Student: How does a nanobody grip a site that mixes a loose chain end, acidic side chains and small nonpolar ones? The target is a bacterial phasin domain-containing protein.

Target: MSGIDIDAIAGAMLAASKASLQQSWPKVKEYMSAEARKIALTFAQIETLKQQNKISETEAHVLFEMQKNASRAVLLAVKGMGMIAVEQAINAALGAVSEIVNGALGFALI

Starting nanobody: QVQLVETGGGLVQPGGSLRLSCTASGFTFGFWIMTWYRQAPGKQRELVAVIRGSGGRTNYTDSVRGRFTISRDNTKNMVYLQMNSLKPEDTAVYYCNVRGSNSWGQGTQVTVSS

Modelled complex:
Amino acid sequence: MSGIDIDAIAGAMLAASKASLQQSWPKVKEYMSAEARKIALTFAQIETLKQQNKISETEAHVLFEMQKNASRAVLLAVKGMGMIAVEQAINAALGAVSEIVNGALGFALI
Amino acid sequence: QVQLVETGGGLVQPGGSLRLSCTASGFTFGFWIMTWYRQAPGKQRELVAVIRGSGGRTNYTDSVRGRFTISRDNTKNMVYLQMNSLKPEDTAVYYCNVRGSNSWGQGTQVTVSS
Repeated sequence: MSGIDIDAIAGAMLAASKASLQQSWPKVKEYMSAEARKIALTFAQIETLKQQNKISETEAHVLFEMQKNASRAVLLAVKGMGMIAVEQAINAALGAVSEIVNGALGFALI
Repeated sequence: QVQLVETGGGLVQPGGSLRLSCTASGFTFGFWIMTWYRQAPGKQRELVAVIRGSGGRTNYTDSVRGRFTISRDNTKNMVYLQMNSLKPEDTAVYYCNVRGSNSWGQGTQVTVSS
């Protein structure tokens, strides 16, 4: 069972994304909230599988990239959102939690 | 490296109170679900209380519900266990830990006796 608090991780990602998105935040807020939770859940699933010795570092990267790509697509569908703003928000979110997630896994996922 | 230190144990009479503290180093507390466990002599270690990283949600084993309160201060990397209405069956070594971890500190002894 993962020791990572999914809500705490998602909250940190959401706060960093809000700071990155500034004037765009009101229109993307609910979408970003949902995607942050999906990304945080993916981290918790990867940690659980890693603790069980059921996932390789390469497989973990594949799962993470799949979720990241799915979240990028969702955010790009929001009216008025461009690629640069979406990439910056995702990168800000991931940057806010990279040390915690990488530390929990014992390798650099992010 | 992660280190957890439990303090606050002691000898108390039935009905008394104690407050246990857990200090963590080597990680940022607020992203982790923290737990208190206890182990009486000759028995398996058992879960006592759980607190989510935000501090908002808690859960307790039935034998302590209503008597024990888990709390945390993420700015100080502290987890606490307030133990009221203590009974002889609460006698044990108490440990804090990250949920799911198999790495344990020395714990703190609580003895409840007349």

Tutor: It has to satisfy exposed backbone and charges while covering greasy surface. Numbering runs sequentially along each chain, with no antibody scheme. In the starting design, CDR1 residues Phe31 and Ile33 hydrogen-bond backbone to backbone with the target's Asp5 and Gly3. CDR2 also meets Asp5, and CDR3 reaches Met1 and Ser2. All structures and outcomes here are model predictions, untested by experiment.

Student: Each candidate mutates the best binder so far, the parent. Would W32F with R57S make predicted binding better or worse?

Tutor: Better, so both are kept. In CDR1, Phe32 covers the same target residues as tryptophan: Gly3, Ile4, Ile100 and Ala104. The binder's Arg99 gains a backbone hydrogen bond to Gly3, perhaps because the smaller ring allows closer seating. Position 57 in CDR2 makes no lasting contact either way, but neither mutation can take sole credit.

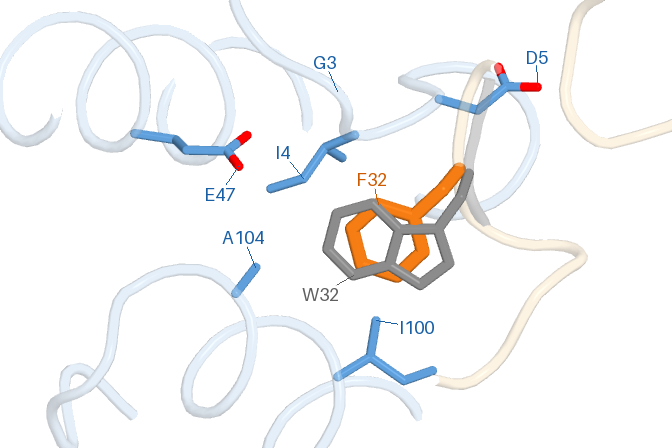
W32F beside target Gly3, Ile4, Ile100 and Ala104, with the old side chain gray, the new one orange and target residues blue. Only one of the repeated predictions is pictured each time, with dashes for its possible hydrogen bonds; a bond that most other predictions lack is treated as absent in the text.

Student: Do F32W and G53K bring stronger predicted binding than the parent's?

Tutor: No, it weakens greatly, and no reliable complex emerges. The starting design accommodates Trp32, so suspicion falls on Lys53. The parent's Gly53 in CDR2 offers its backbone to the target's Asp5, and a long side chain may not fit there.

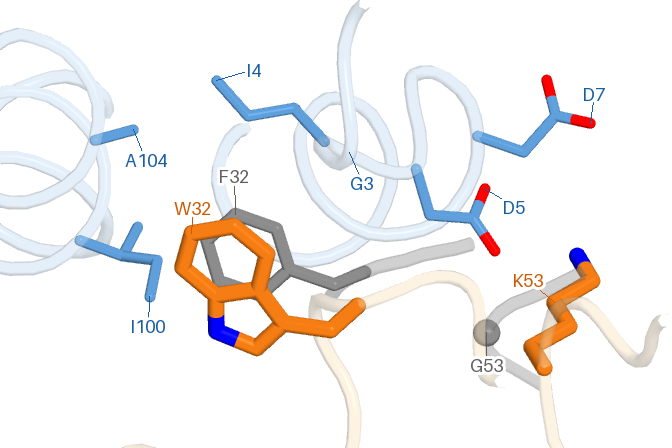
F32W and G53K near target Ile4, Asp5, Asp7 and Ile100.

Student: Do S54D and G100P improve the modelled fit?

Tutor: No, it becomes far worse, with no dependable placement. The binder's Ser54 grazes the target's Asp5, which aspartate could repel. Gly100 in CDR3 brushes the target's Met1 and Gln51, and proline could distort that loop. Either might be responsible.

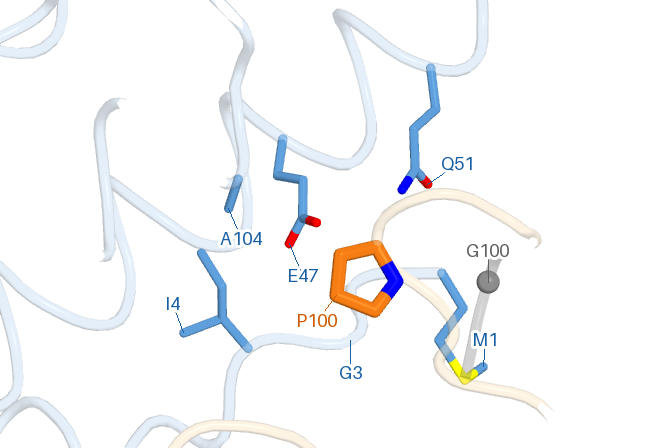
G100P, laid onto the parent's pose, near target Met1 and Gln51.

Student: Does T28Y push predicted affinity up or down?

Tutor: Up, and it joins the parent. Thr28 in CDR1 hardly reaches the target's Ile100. Tyrosine lies against both Ile100 and Glu99 and hydrogen-bonds to the glutamate. A ring tipped with a hydroxyl seems well suited to a helix where a greasy residue adjoins an acid.

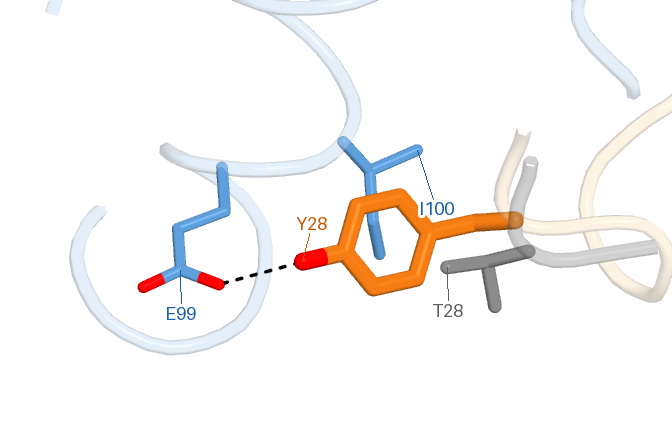
T28Y beside target Glu99 and Ile100.

Student: Is I33K expected to help or harm binding?

Tutor: It harms it severely, leaving no trustworthy pose. The binder's Ile33 rests against the target's Asp5 while its backbone pairs with Gly3. Lysine looks tempting beside an acid, but its charge may be awkward in a close-fitting spot, and a flexible chain may support that pairing poorly.

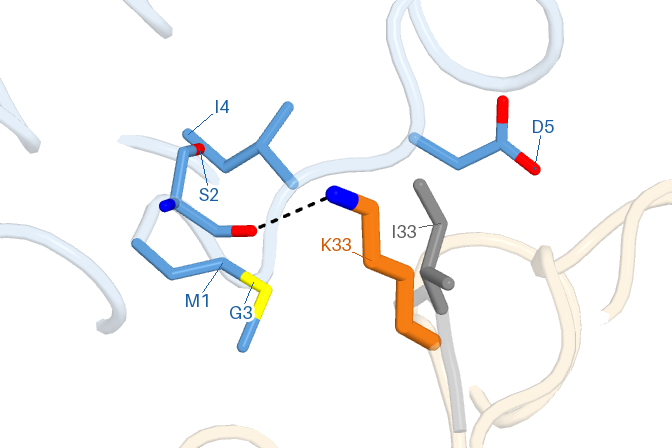
I33K beside target Gly3, Ile4 and Asp5.

Student: Are F31A and I33T predicted to be favourable?

Tutor: No, strongly unfavourable; the binder finds no convincing position. Its Phe31 normally covers the target's Ala8, Ile9, Ala12 and Ile100, a nonpolar patch that alanine could scarcely fill. Threonine also makes position 33 smaller and more polar, so the blame can't be divided.

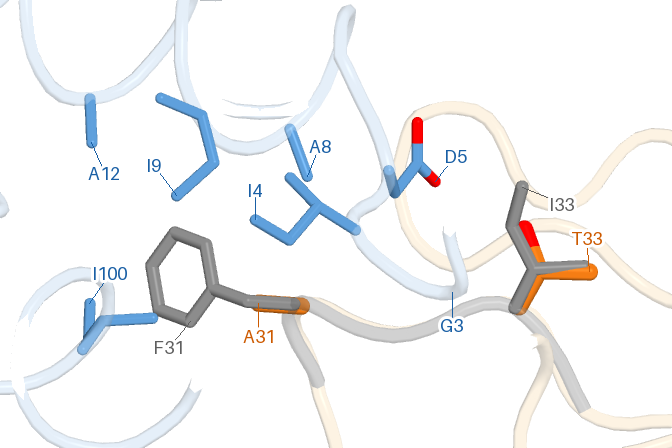
F31A and I33T, laid onto the parent's pose, near target Asp5, Ala8, Ile9 and Ile100.

Student: Would G30D with S54Y be better or worse in the model?

Tutor: Much worse, with no credible complex. The binder's Gly30 and Ser54 only skim the target's Ala8 and Asp5, respectively. Aspartate adds negative charge near an acidic stretch, and tyrosine may crowd Asp5, though both explanations are guesses.

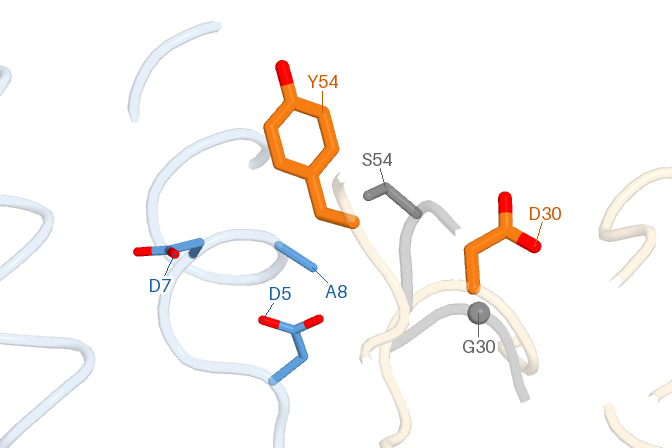
G30D and S54Y near target Asp5, Asp7 and Ala8.

Student: Do I33S and R99F strengthen computed binding?

Tutor: No, it weakens sharply and the pose becomes uncertain. Arg99 in CDR3 lies against the target's Met1 and hydrogen-bonds to the backbone of Ser2 and Gly3. Phenylalanine has no side-chain donors, while serine removes most of Ile33's bulk. Together they may loosen the hold on the target's tail.

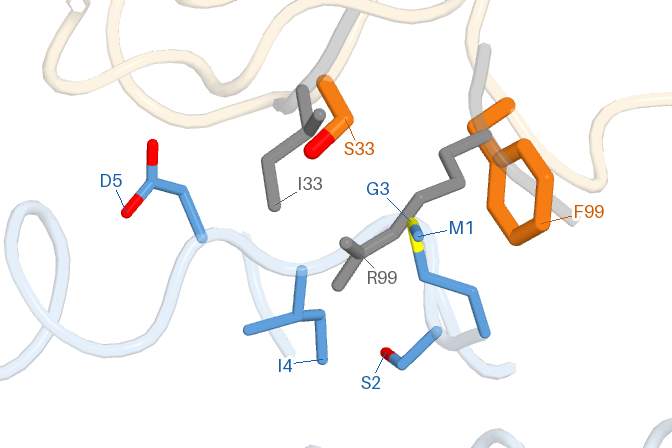
I33S and R99F beside the target's Met1 to Asp5.

Student: Do Y28I and F32L improve predicted complementarity?

Tutor: No, binding is far worse, without a settled pose. Isoleucine cannot replace Tyr28's hydrogen bond to the target's Glu99, and leucine lacks the flat face that Phe32 presents to Ile4, Ile100 and Ala104. Being greasy appears insufficient at one or both positions.

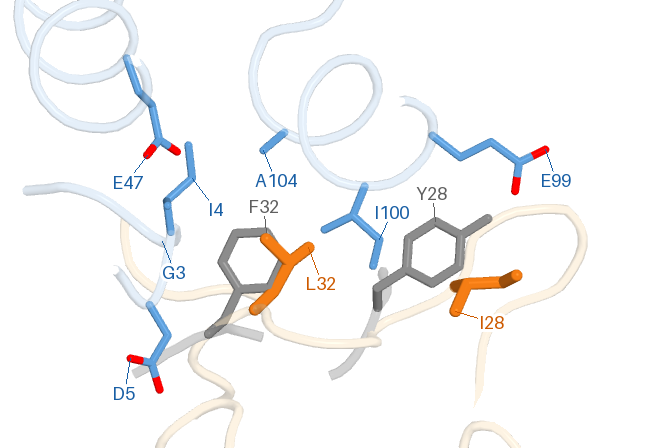
Y28I and F32L near target Ile4, Glu99, Ile100 and Ala104.

Student: Which way does Y28W move the expected affinity?

Tutor: Down. Tryptophan still lies against the target's Glu99 and Ile100, but the hydrogen bond to Glu99 disappears. This single mutation suggests that tyrosine's hydroxyl contributes something a larger ring cannot supply.

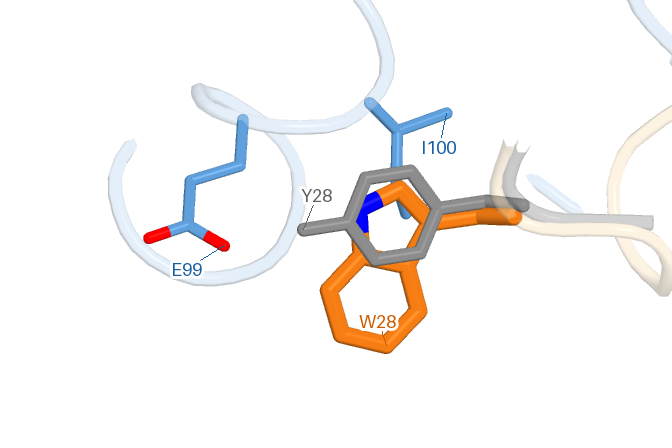
Y28W beside target Glu99 and Ile100.

Student: Do G30E and G53P help or harm modelled binding?

Tutor: They harm it greatly, and no placement is reliable. Proline removes the backbone NH at binder position 53, plausibly Gly53's link to the target's Asp5, and restricts the loop. Glutamate brings an acid near Ala8, and its share of the damage is unknown.

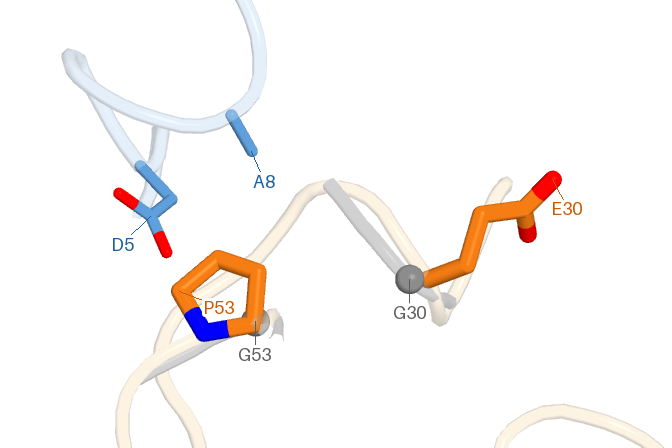
G30E and G53P, laid onto the parent's pose, near target Asp5 and Ala8.

Student: Is F31I a favourable mutation in the predictions?

Tutor: No, very unfavourable: it alone leaves the complex in doubt. Isoleucine is hydrophobic, but it is shorter than phenylalanine and branches close to the backbone. It probably cannot span the target's Ala8, Ile9, Ala12 and Ile100 as the ring does.

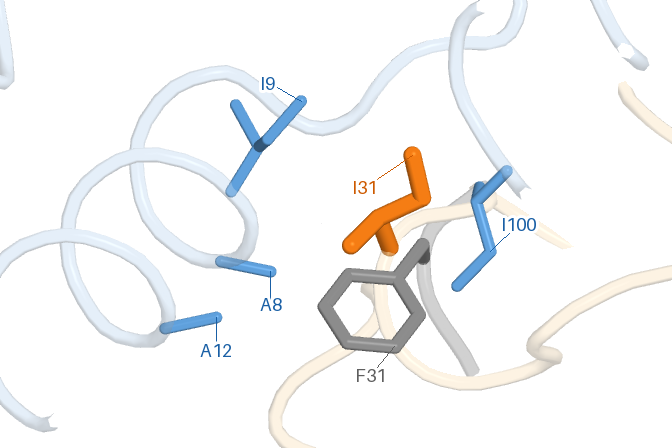
F31I facing target Ala8, Ile9, Ala12 and Ile100.

Student: Would I33L with R52S make computed binding better or worse?

Tutor: Far worse. Leu33 retains its contacts with the target's Gly3 and Asp5. In CDR2, however, Arg52 forms salt bridges to Asp5 and Asp7, whereas serine merely grazes Asp5. The binder's Arg99 also loses its hydrogen bonds to Ser2 and Gly3. The missing positive charge is the likelier cause, though leucine could contribute.

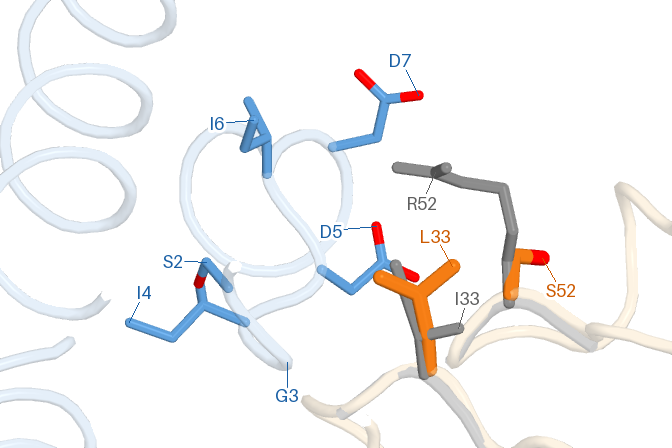
I33L and R52S near target Gly3, Asp5 and Asp7.

Student: Do F31L and R99H give tighter predicted binding?

Tutor: No, much weaker, with no believable pose. Leucine again takes the ring away from the target's nonpolar patch. Histidine, shorter than arginine and mostly neutral, may fail to reach Ser2's backbone. Their effects can't be separated.

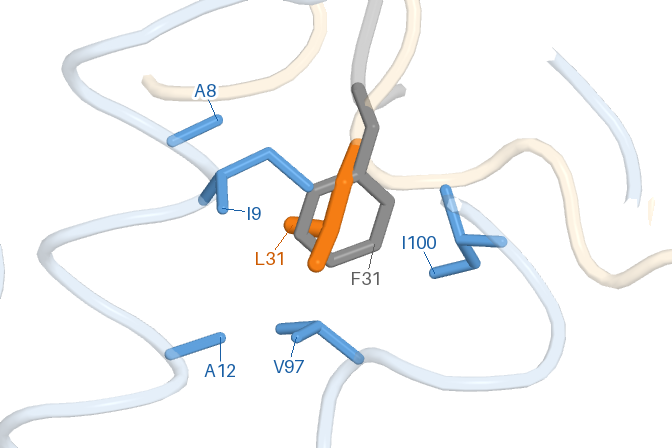
F31L facing target Ala8, Ile9, Ala12 and Ile100.

Student: Do F31I and G100S improve the computed interface?

Tutor: No, it is far worse and the placement is again unreliable. F31I already does this alone, so we learn only that serine at binder position 100, by the target's Met1 and Gln51, doesn't rescue it.

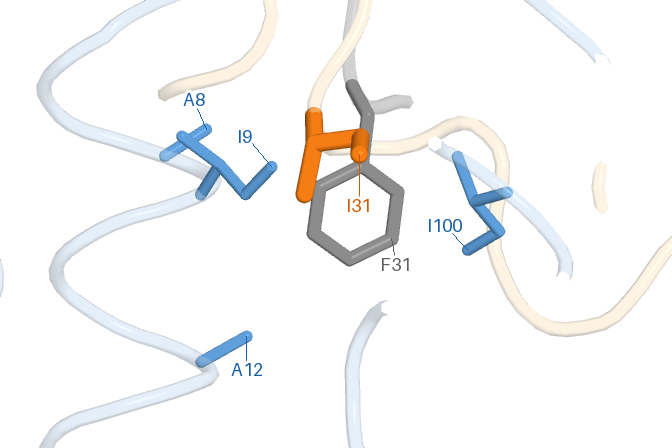
F31I beside the target's Ala8, Ile9, Ala12 and Ile100.

Student: Do G30Y and F31Y raise or lower predicted affinity?

Tutor: They raise it, and both carry forward. Tyr31 preserves phenylalanine's nonpolar contacts and backbone bond to the target's Asp5. Tyr30 settles against Ala8, which glycine only brushes. The binder's Ser54 also gains contact with Ala8 and a backbone hydrogen bond to Asp5. Fuller coverage of the helix may explain the gain, but neither tyrosine is tried alone.

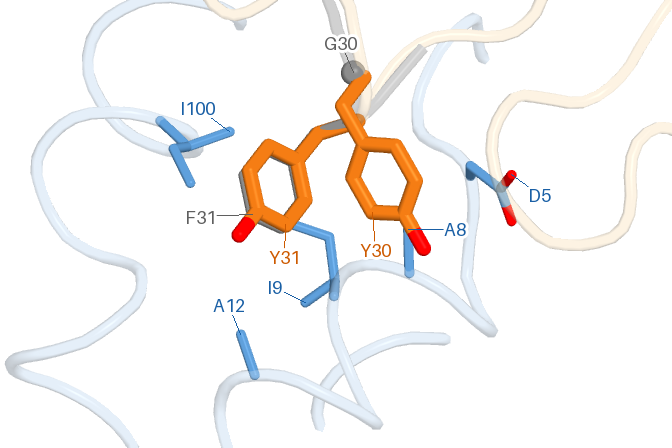
G30Y and F31Y near target Asp5, Ala8, Ile9 and Ile100.

Student: Are Y30N and I33V predicted to help or harm?

Tutor: They harm. Asn30 hardly meets the target's Ala8, and the binder's Ser54 loses both new contacts. Val33 keeps the backbone bond to Gly3 but no longer reaches Ile4, as Ile33 does in this parent. Both smaller side chains seem to leave the interface looser.

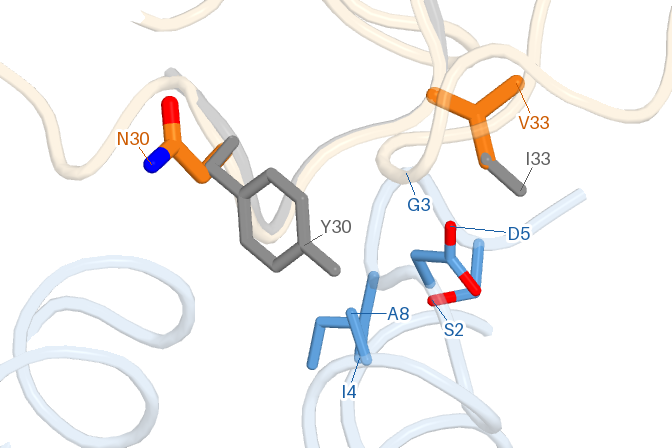
Y30N and I33V near target Gly3, Ile4 and Ala8.

Student: Are R52K and S101N expected to favour binding?

Tutor: Yes, and both are kept. Lys52 still lies against the target's Asp5 and forms a salt bridge to Asp7, but gives up arginine's bridge to Asp5. Position 101 in CDR3 has no persistent contact before or after. These contacts don't explain the gain.

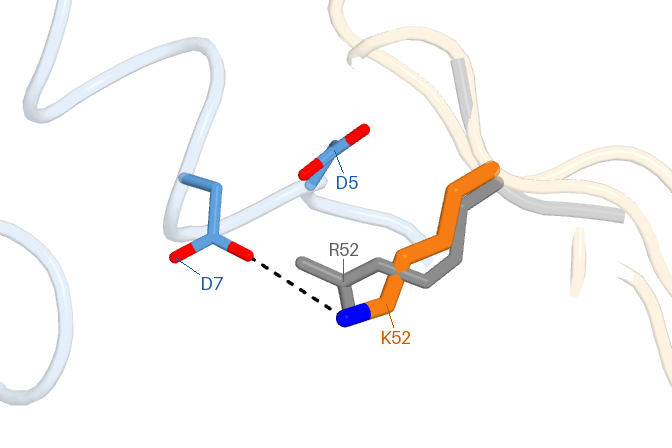
R52K beside target Asp5 and Asp7.

Student: Which design comes out best overall?

Tutor: That candidate, predicted to bind far better than the start, with a confidently modelled interface. It carries T28Y, G30Y, F31Y, W32F, R52K, R57S and S101N.

Final nanobody: QVQLVETGGGLVQPGGSLRLSCTASGFYFYYFIMTWYRQAPGKQRELVAVIKGSGGSTNYTDSVRGRFTISRDNTKNMVYLQMNSLKPEDTAVYYCNVRGNNSWGQGTQVTVSS

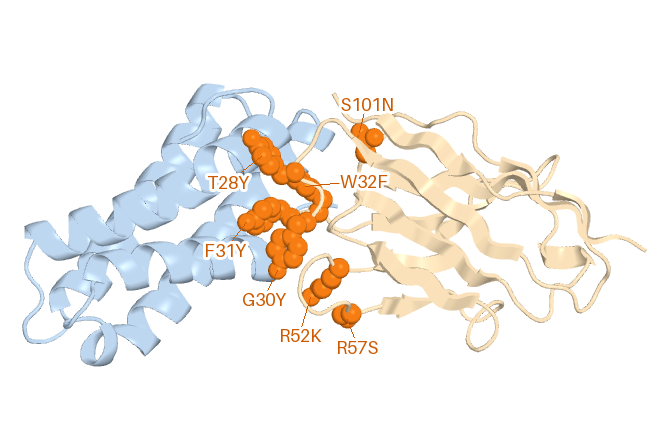
The final complex, with the target pale blue, the binder pale orange and side chains that differ from the start as orange spheres.

Student: So what does this target want from a binder?

Tutor: The predictions favour an aromatic CDR1: tyrosine at 28 to bond with the target's Glu99, a ring at 31 over Ala8, Ile9, Ala12 and Ile100, and, less certainly, Tyr30 against Ala8 and Phe32 against Ile4 and Ala104. They favour holding the target's tail through backbone hydrogen bonds, with Ile33 and Arg99 in place. CDR2 appears to need a positive charge at 52 facing Asp5 and Asp7, and the small Gly53 and Ser54 beside Asp5.

The clearest things to avoid are isoleucine at 31, lysine at 33 and tryptophan at 28, each predicted to be worse on its own. Acids at 30 or 54, prolines at 53 or 100, bulk at 53 or 54 and replacing Arg99 also look unfavourable, but only on evidence from paired mutations.